Q: What surface does this antibody Fv cover on its target, a ComEA family DNA-binding protein from Chromohalobacter? Here are the sequences.

Target: MSVVESTGSKSAGSECVNINKATLKRLDELPHIGPARAEAVINARPYQGVEGLTRVSGIGPSRLEDIKASGMVCSL

Starting design: VH: EVQLVESGPALVKPTQTLTLTCSFSGFSASAPRTGVSWIRQPPGKALEWLALINLGAFLEYITYSSSLKTRLTISKDTSKSQVVLTMTNMDPVDTATYYCARTTVGKSIRSYYFDLWGRGTLVTVSS VL: QPVLTQPPSASGTPGQRVTISCSGSSSNIGSNGVSWYQQVPGTAPKLLIYGNSNRPSGVPDRFSGSKSATSASLAISGLQSEDEADYYCAAKDSSGSNELVFGGGTKLTVL

The predicted pose of the binder on its target:
Amino acid sequence: MSVVESTGSKSAGSECVNINKATLKRLDELPHIGPARAEAVINARPYQGVEGLTRVSGIGPSRLEDIKASGMVCSL
Amino acid sequence: EVQLVESGPALVKPTQTLTLTCSFSGFSASAPRTGVSWIRQPPGKALEWLALINLGAFLEYITYSSSLKTRLTISKDTSKSQVVLTMTNMDPVDTATYYCARTTVGKSIRSYYFDLWGRGTLVTVSS
Amino acid sequence: QPVLTQPPSASGTPGQRVTISCSGSSSNIGSNGVSWYQQVPGTAPKLLIYGNSNRPSGVPDRFSGSKSATSASLAISGLQSEDEADYYCAAKDSSGSNELVFGGGTKLTVL
């Protein structure tokens, strides 16, 4: 993970992870999501809300909370 | 310089609502895997976590201490680099030093940790 | 009572190794990473350990953390007088609405 500049903020608006459109590489950056799980996320598309991620093996309610808390996911 | 600073009243009366502001600087108000927590410590007693809000600009995430959730509201103002906590119906047992702390959400280990703390502000609740 | 249990006090002499335990359950320490904090009296807490065993920059390597099952341990080797402080463990608790919990704290006395 690259270091964020200490004096400025990057706009998170151009960089959010859209779980319906994001590349495998972008999905891999989310908590609890490695390459294999990122493929499973793609295979279970489309999602009507972030809560749909619980259809993916290994993403239960608690891990979904961590993904939400990361602040990386787009609103759907 | 990276810091968080708590501000608010030093004294409140029982039943009043406490409003605390955490002003932070030196890090992004929209950084990924970053949030702000409020934590309190009654004199001579243990730390108690109160609430967390993420700083991401997209999907907002808030969680509260289950024992206090009906009394707490946390919010953020990204343009001011501020996080605000309100706590209703204050009681003398709520007398404590209140801290805000930067909270990091770990990627590969299910961990949340407080890597930067404000100096704290003492709030006394006295009738 | 705190969800995570720590001994209320510990002591040692300079140069000794001391350990501070933190007992939890499957829903917190058993499932989630542990962090440790040092609080010198009159000051804010400072992060010592995160993710069970990682030290942030600036924390001496004589501080180490470990976890086994539902318990965590902070070890301080080569004890020094400035290590006299309160120590807290913390973890996420996943048993209900996800919340963060602290241990009750351990007061470490040197000599």

A: It covers a helical face of the target bearing Ser62, Glu65, Asp66, Lys68 and Ala69, the following loop around Met72, and neighbouring patches at Cys16 and from Asp28 to His32. Numbering runs sequentially along each chain. All structures and binding effects here are computed, and none is measured.

Q: Which direction does predicted binding move with heavy G26D, F58L and Y61P together?

A: Sharply downward, and the variant has no reliable pose. In the baseline, heavy Phe58 rests against target Cys16, while heavy Tyr61 hydrogen-bonds to target Glu65 and lies along Lys68 and Ala69. Heavy Gly26 makes no lasting contact. Proline removes the ring and constrains the backbone of CDR-H2, making it a plausible culprit, but the mutations are not separated.

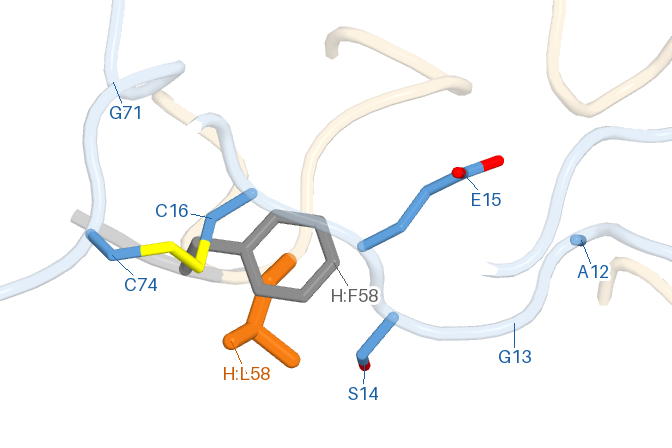
Heavy F58L near target Cys16, Gly71 and Cys74, with the old side chain gray, the new one orange and target residues blue. Here and below, any dashes link polar atoms that lie close in one sampled model; only those that persist from model to model count as bonds in the text.

Q: Describe the change in predicted affinity from heavy A57S.

A: It holds steady. Neither alanine nor serine at this CDR-H2 position keeps contact with the target, so the hydroxyl finds no partner there. Heavy Arg110 gains a contact with target Arg63, to no evident benefit.

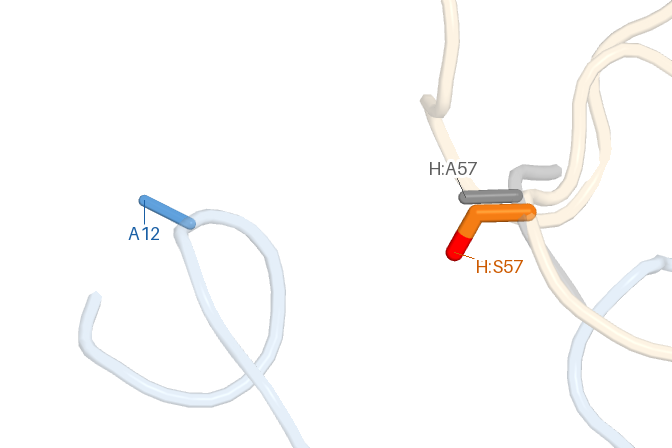
Heavy A57S near target Ala12.

Q: Is heavy S30L predicted to improve binding?

A: No, it's roughly neutral. This CDR-H1 position stays off the target with either side chain, so leucine apparently has no target surface to bury.

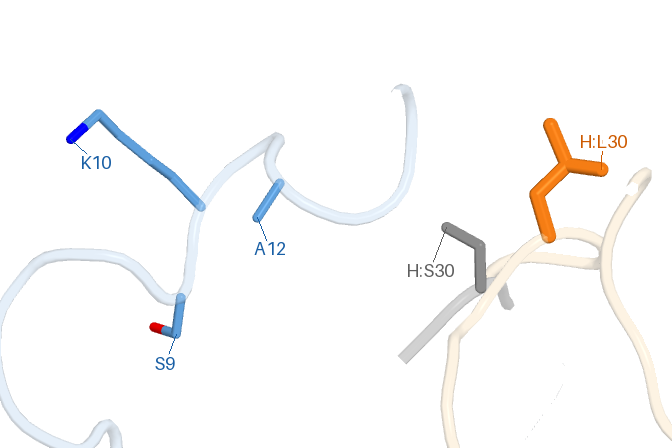
Heavy S30L near target Ser9, Lys10 and Ala12.

Q: Relative to the baseline, would heavy F58Q be expected to raise or lower binding?

A: Raise it, most likely. Glutamine keeps phenylalanine's contact with target Cys16, reaches Cys74 and hydrogen-bonds to the backbone of Ser75. Heavy Leu59 loses its backbone bond to target Val73, but the trade appears worthwhile. An amide can pair with exposed loop backbone as a phenyl ring cannot. This variant becomes the baseline.

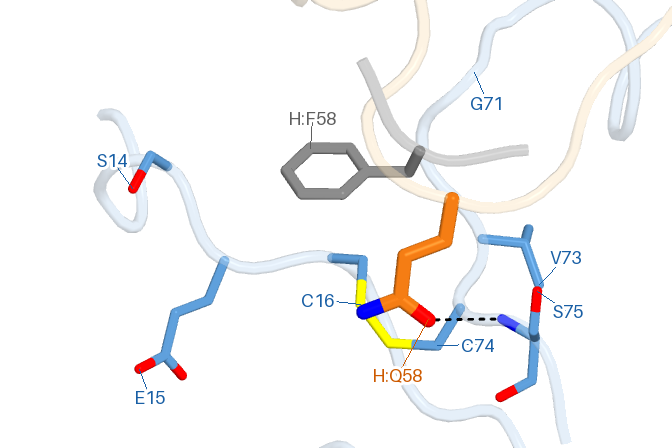
Heavy F58Q beside target Cys16, Cys74 and Ser75.

Q: Assess whether heavy T34S damages predicted binding.

A: It doesn't; binding is stable. Threonine in CDR-H1 only grazes target Ser70, and serine brushes Ala69 and Ser70. The missing methyl group seems unimportant, and the baseline keeps threonine.

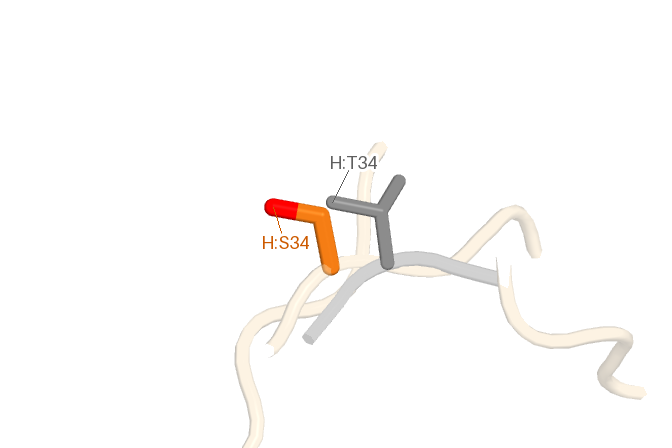
Heavy T34S, with no target residue near enough to draw.

Q: Which way does predicted binding go with heavy N54T, heavy Y61F and light K92R?

A: Downward, and the pose shifts. Heavy Asn54 hydrogen-bonds to the backbone of target Lys68, whereas threonine only skims Ala69. Heavy Phe61 keeps the ring contacts but lacks tyrosine's bond to target Glu65. Light Arg92 retains the salt bridge to target Asp66 but loses lysine's bonding to Ser62.

Heavy Ile109 gains contacts, while heavy Arg33 and Gln58 lose their bonds to the target backbone. The lost hydrogen bonds may explain the decline, though no single mutation can be blamed.

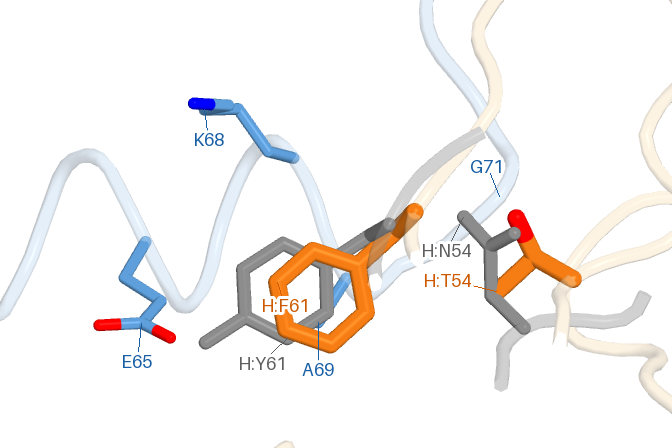
Heavy Y61F and N54T near target Glu65, Lys68, Ala69 and Gly71.

Q: What happens to predicted affinity with heavy D115S?

A: It stays level. Neither residue at this CDR-H3 position engages the target. Light Lys92 drops a hydrogen bond to target Ser62 without apparent cost.

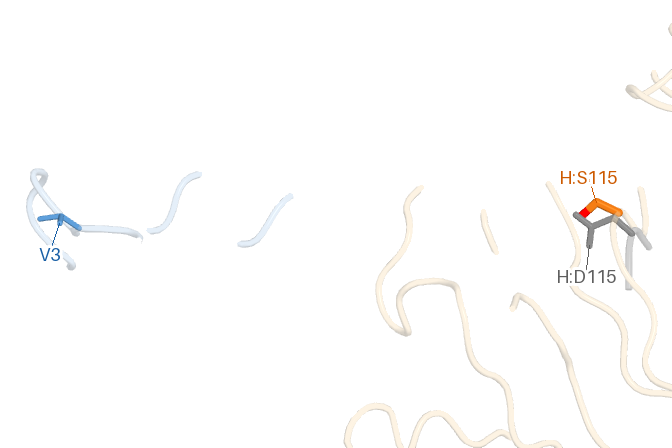
Heavy D115S near target Val3.

Q: Does heavy Y112K improve binding in the predictions?

A: Yes. The CDR-H3 tyrosine hydrogen-bonds to target Asp66 and leans on Ala69, while lysine forms salt bridges with Glu65 and Asp66. A flexible, positive side chain probably suits these adjacent acids better than a neutral ring. Heavy Val105 also gains contact with target Pro31 and Asp66, and heavy Asn54 with Gly71. Heavy Lys112 joins the baseline.

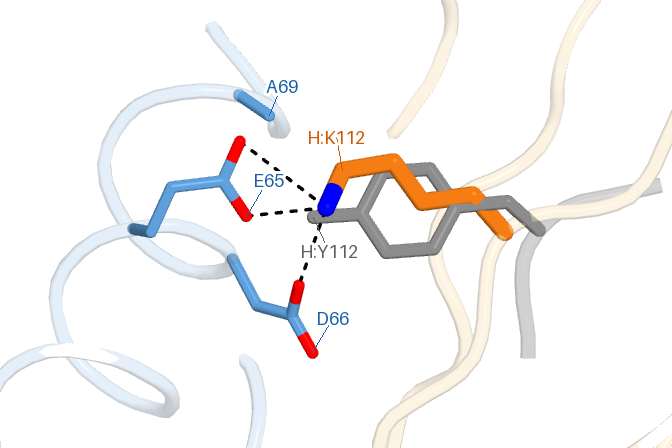
Heavy Y112K facing target Glu65, Asp66 and Ala69.

Q: On this baseline, would heavy A57S be expected to raise or lower binding?

A: Lower it, most likely. Alanine and serine both just graze target Gly71. Heavy Thr63 and light Asn98 gain contacts, while heavy Pro32, Asn54 and Val105 lose theirs with target Met72, Gly71 and Pro31, respectively. The local contacts don't explain the decline, and since this mutation is neutral in the starting design, its effect seems to depend on context.

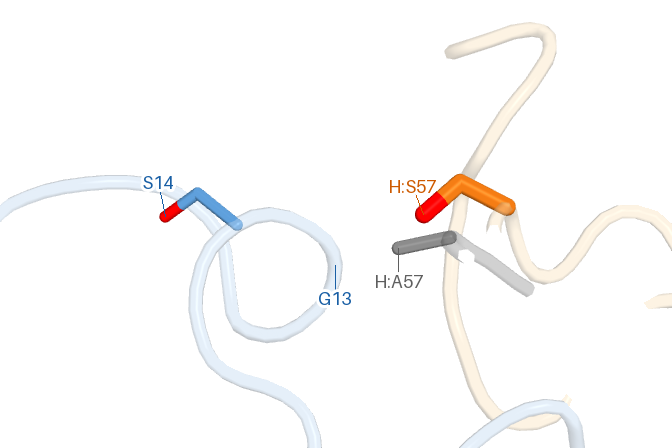
Heavy A57S near target Gly13 and Ser14.

Q: Assess whether heavy P32V, R33I and L52I together damage predicted binding.

A: They do; binding suffers badly, and no dependable pose emerges. In the baseline, heavy Pro32 and Arg33 of CDR-H1 both touch target Met72, and Arg33 also meets Pro31 and pairs backbone to backbone with Ser70. Heavy Leu52 stays off the target. Adjacent beta-branched residues might reshape CDR-H1 and spoil that pairing, but their individual effects are unknown.

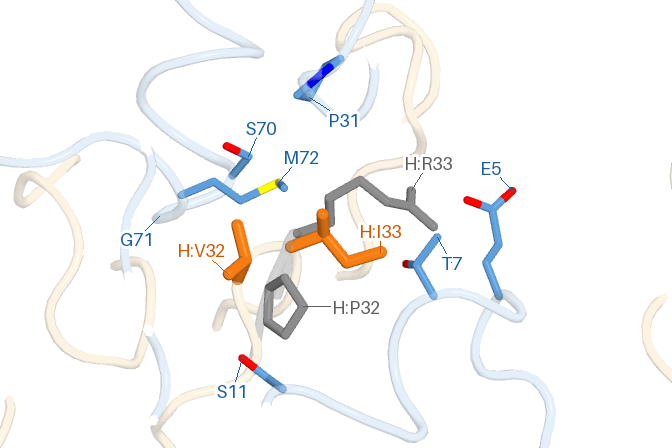
Heavy P32V and R33I, laid onto the earlier design's pose, near target Pro31, Ser70 and Met72.

Q: In which direction do heavy G35L, light K92R and light E99Y move predicted binding?

A: Upward. Heavy Leu35 reaches target Ala69, which glycine does not. In CDR-L3, light Tyr99 hydrogen-bonds to target Asp66, where glutamate has no lasting contact. Light Arg92 preserves lysine's hydrogen bonding to target Ser62 and its salt bridges to Glu65 and Asp66.

Covering a small nonpolar patch and replacing an acid near the target's acids could both help, though neither is isolated. Heavy Pro32, Asn54 and Val105 each give up a contact. Light K92R also appears in a variant predicted to bind worse, so it earns no credit alone. All three mutations carry forward.

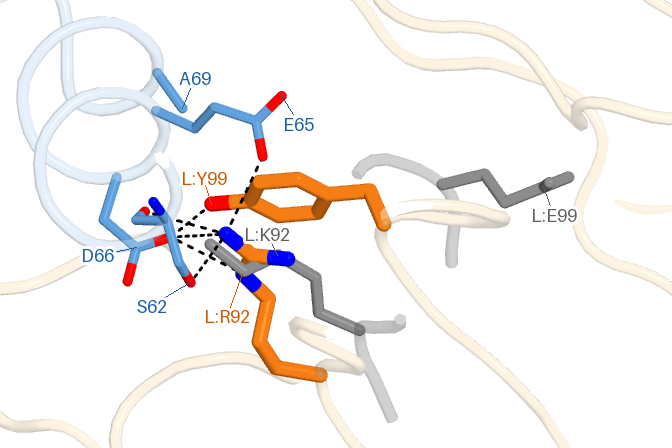
Light K92R and E99Y near target Ser62, Glu65, Asp66 and Ala69.

Q: How does predicted affinity change with heavy A57L, light Y50F and light S94G?

A: It falls steeply. Heavy Ala57 now sits against target Gly71, and leucine loses that contact. Light Gly94 gives up serine's faint touch on target Ser62, while light framework position 50 is off the target either way. Leucine may be too bulky, or glycine may loosen CDR-L3, but these small contact changes don't account for so large a drop.

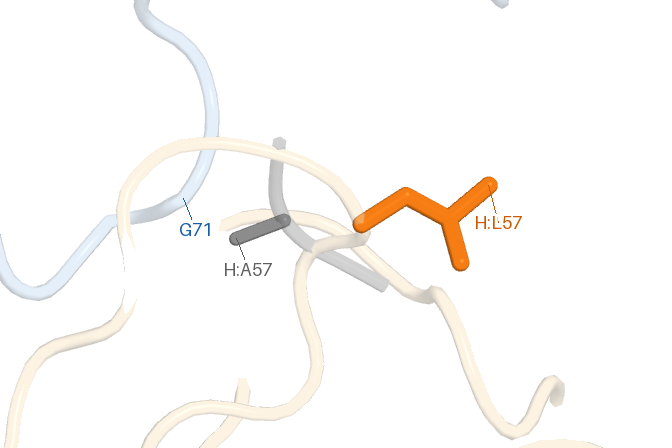
Heavy A57L near target Gly71.

Q: Is binding predicted to improve with heavy R102H?

A: No, it's about the same. Neither arginine nor histidine at the base of CDR-H3 holds a target contact. Positive charge here seems dispensable, and the baseline stands.

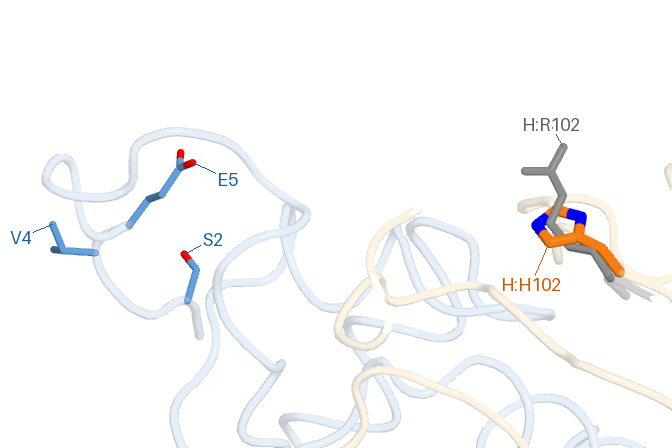
Heavy R102H near target Ser2, Val4 and Glu5.

Q: Against the present baseline, would heavy A57S be expected to raise or lower binding?

A: Neither; it would likely leave binding unchanged. Where alanine rests against target Gly71, serine hydrogen-bonds to its backbone, and heavy Leu59 gains contact with target Lys68. The new bonding may merely repay the cost of taking polar groups out of water. Alanine stays.

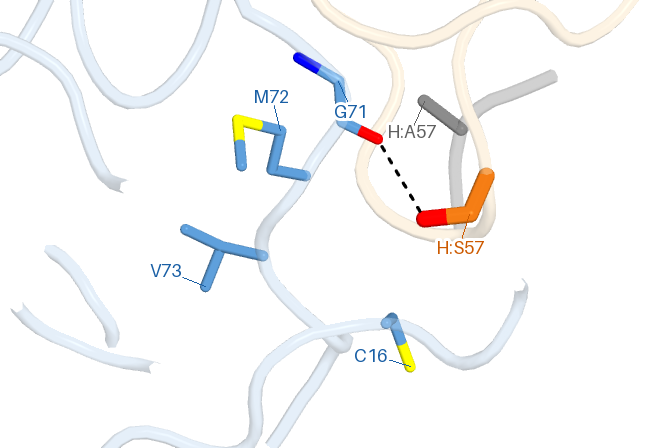
Heavy A57S near target Gly71, Met72 and Val73.

Q: Assess whether heavy Y113D harms predicted binding.

A: It does, severely. Neither residue has a lasting target contact, yet the pose shifts. Heavy Val105 loses contact with target Asp66 and Ala69, and heavy Lys112 no longer presses against Asp66, although heavy Asn54 gains a bond to the backbone of Ala69. The tyrosine may support CDR-H3 from behind, and an acid beside Lys112 may also weaken its attraction to the target.

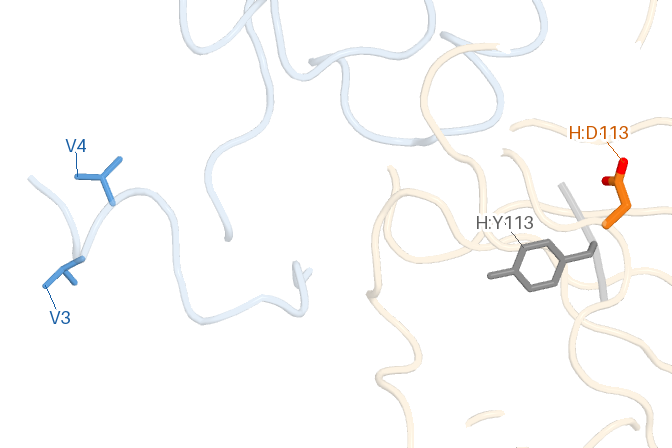
Heavy Y113D near target Val3 and Val4.

Q: Which design comes out best overall?

A: The one carrying heavy G35L, F58Q and Y112K with light K92R and E99Y. It is predicted to bind far better than the start, with moderate confidence in the modelled interface.

Final design: VH: EVQLVESGPALVKPTQTLTLTCSFSGFSASAPRTLVSWIRQPPGKALEWLALINLGAQLEYITYSSSLKTRLTISKDTSKSQVVLTMTNMDPVDTATYYCARTTVGKSIRSKYFDLWGRGTLVTVSS VL: QPVLTQPPSASGTPGQRVTISCSGSSSNIGSNGVSWYQQVPGTAPKLLIYGNSNRPSGVPDRFSGSKSATSASLAISGLQSEDEADYYCAARDSSGSNYLVFGGGTKLTVL

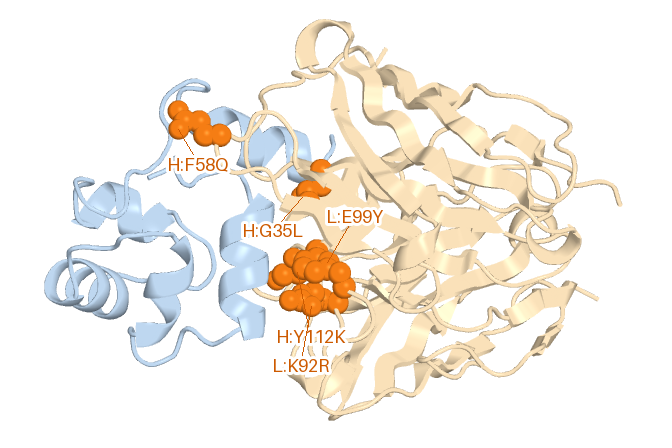
The whole final complex, with the target pale blue, the binder pale orange and side chains that differ from the start as orange spheres.

Q: What does this target want from a binder?

A: The predictions favor positive charge and hydrogen-bond donors around target Ser62, Glu65 and Asp66, supplied by heavy Lys112, light Arg92 and light Tyr99. Heavy Lys107 similarly meets target Asp28. Around target Ala69, they favor nonpolar cover from heavy Leu35, Tyr61 and Val105. The target's exposed backbone takes hydrogen bonds from heavy Arg33, Asn54 and especially Gln58, whose amide does better than an aromatic ring.

They also favor keeping alanine at heavy 57, where serine never helps, and tyrosine at heavy 113, where aspartate is costly even without direct contact. Proline at heavy 61, bulk at heavy 57 and replacing heavy Pro32 and Arg33 warrant caution, although that evidence comes only from combined mutations.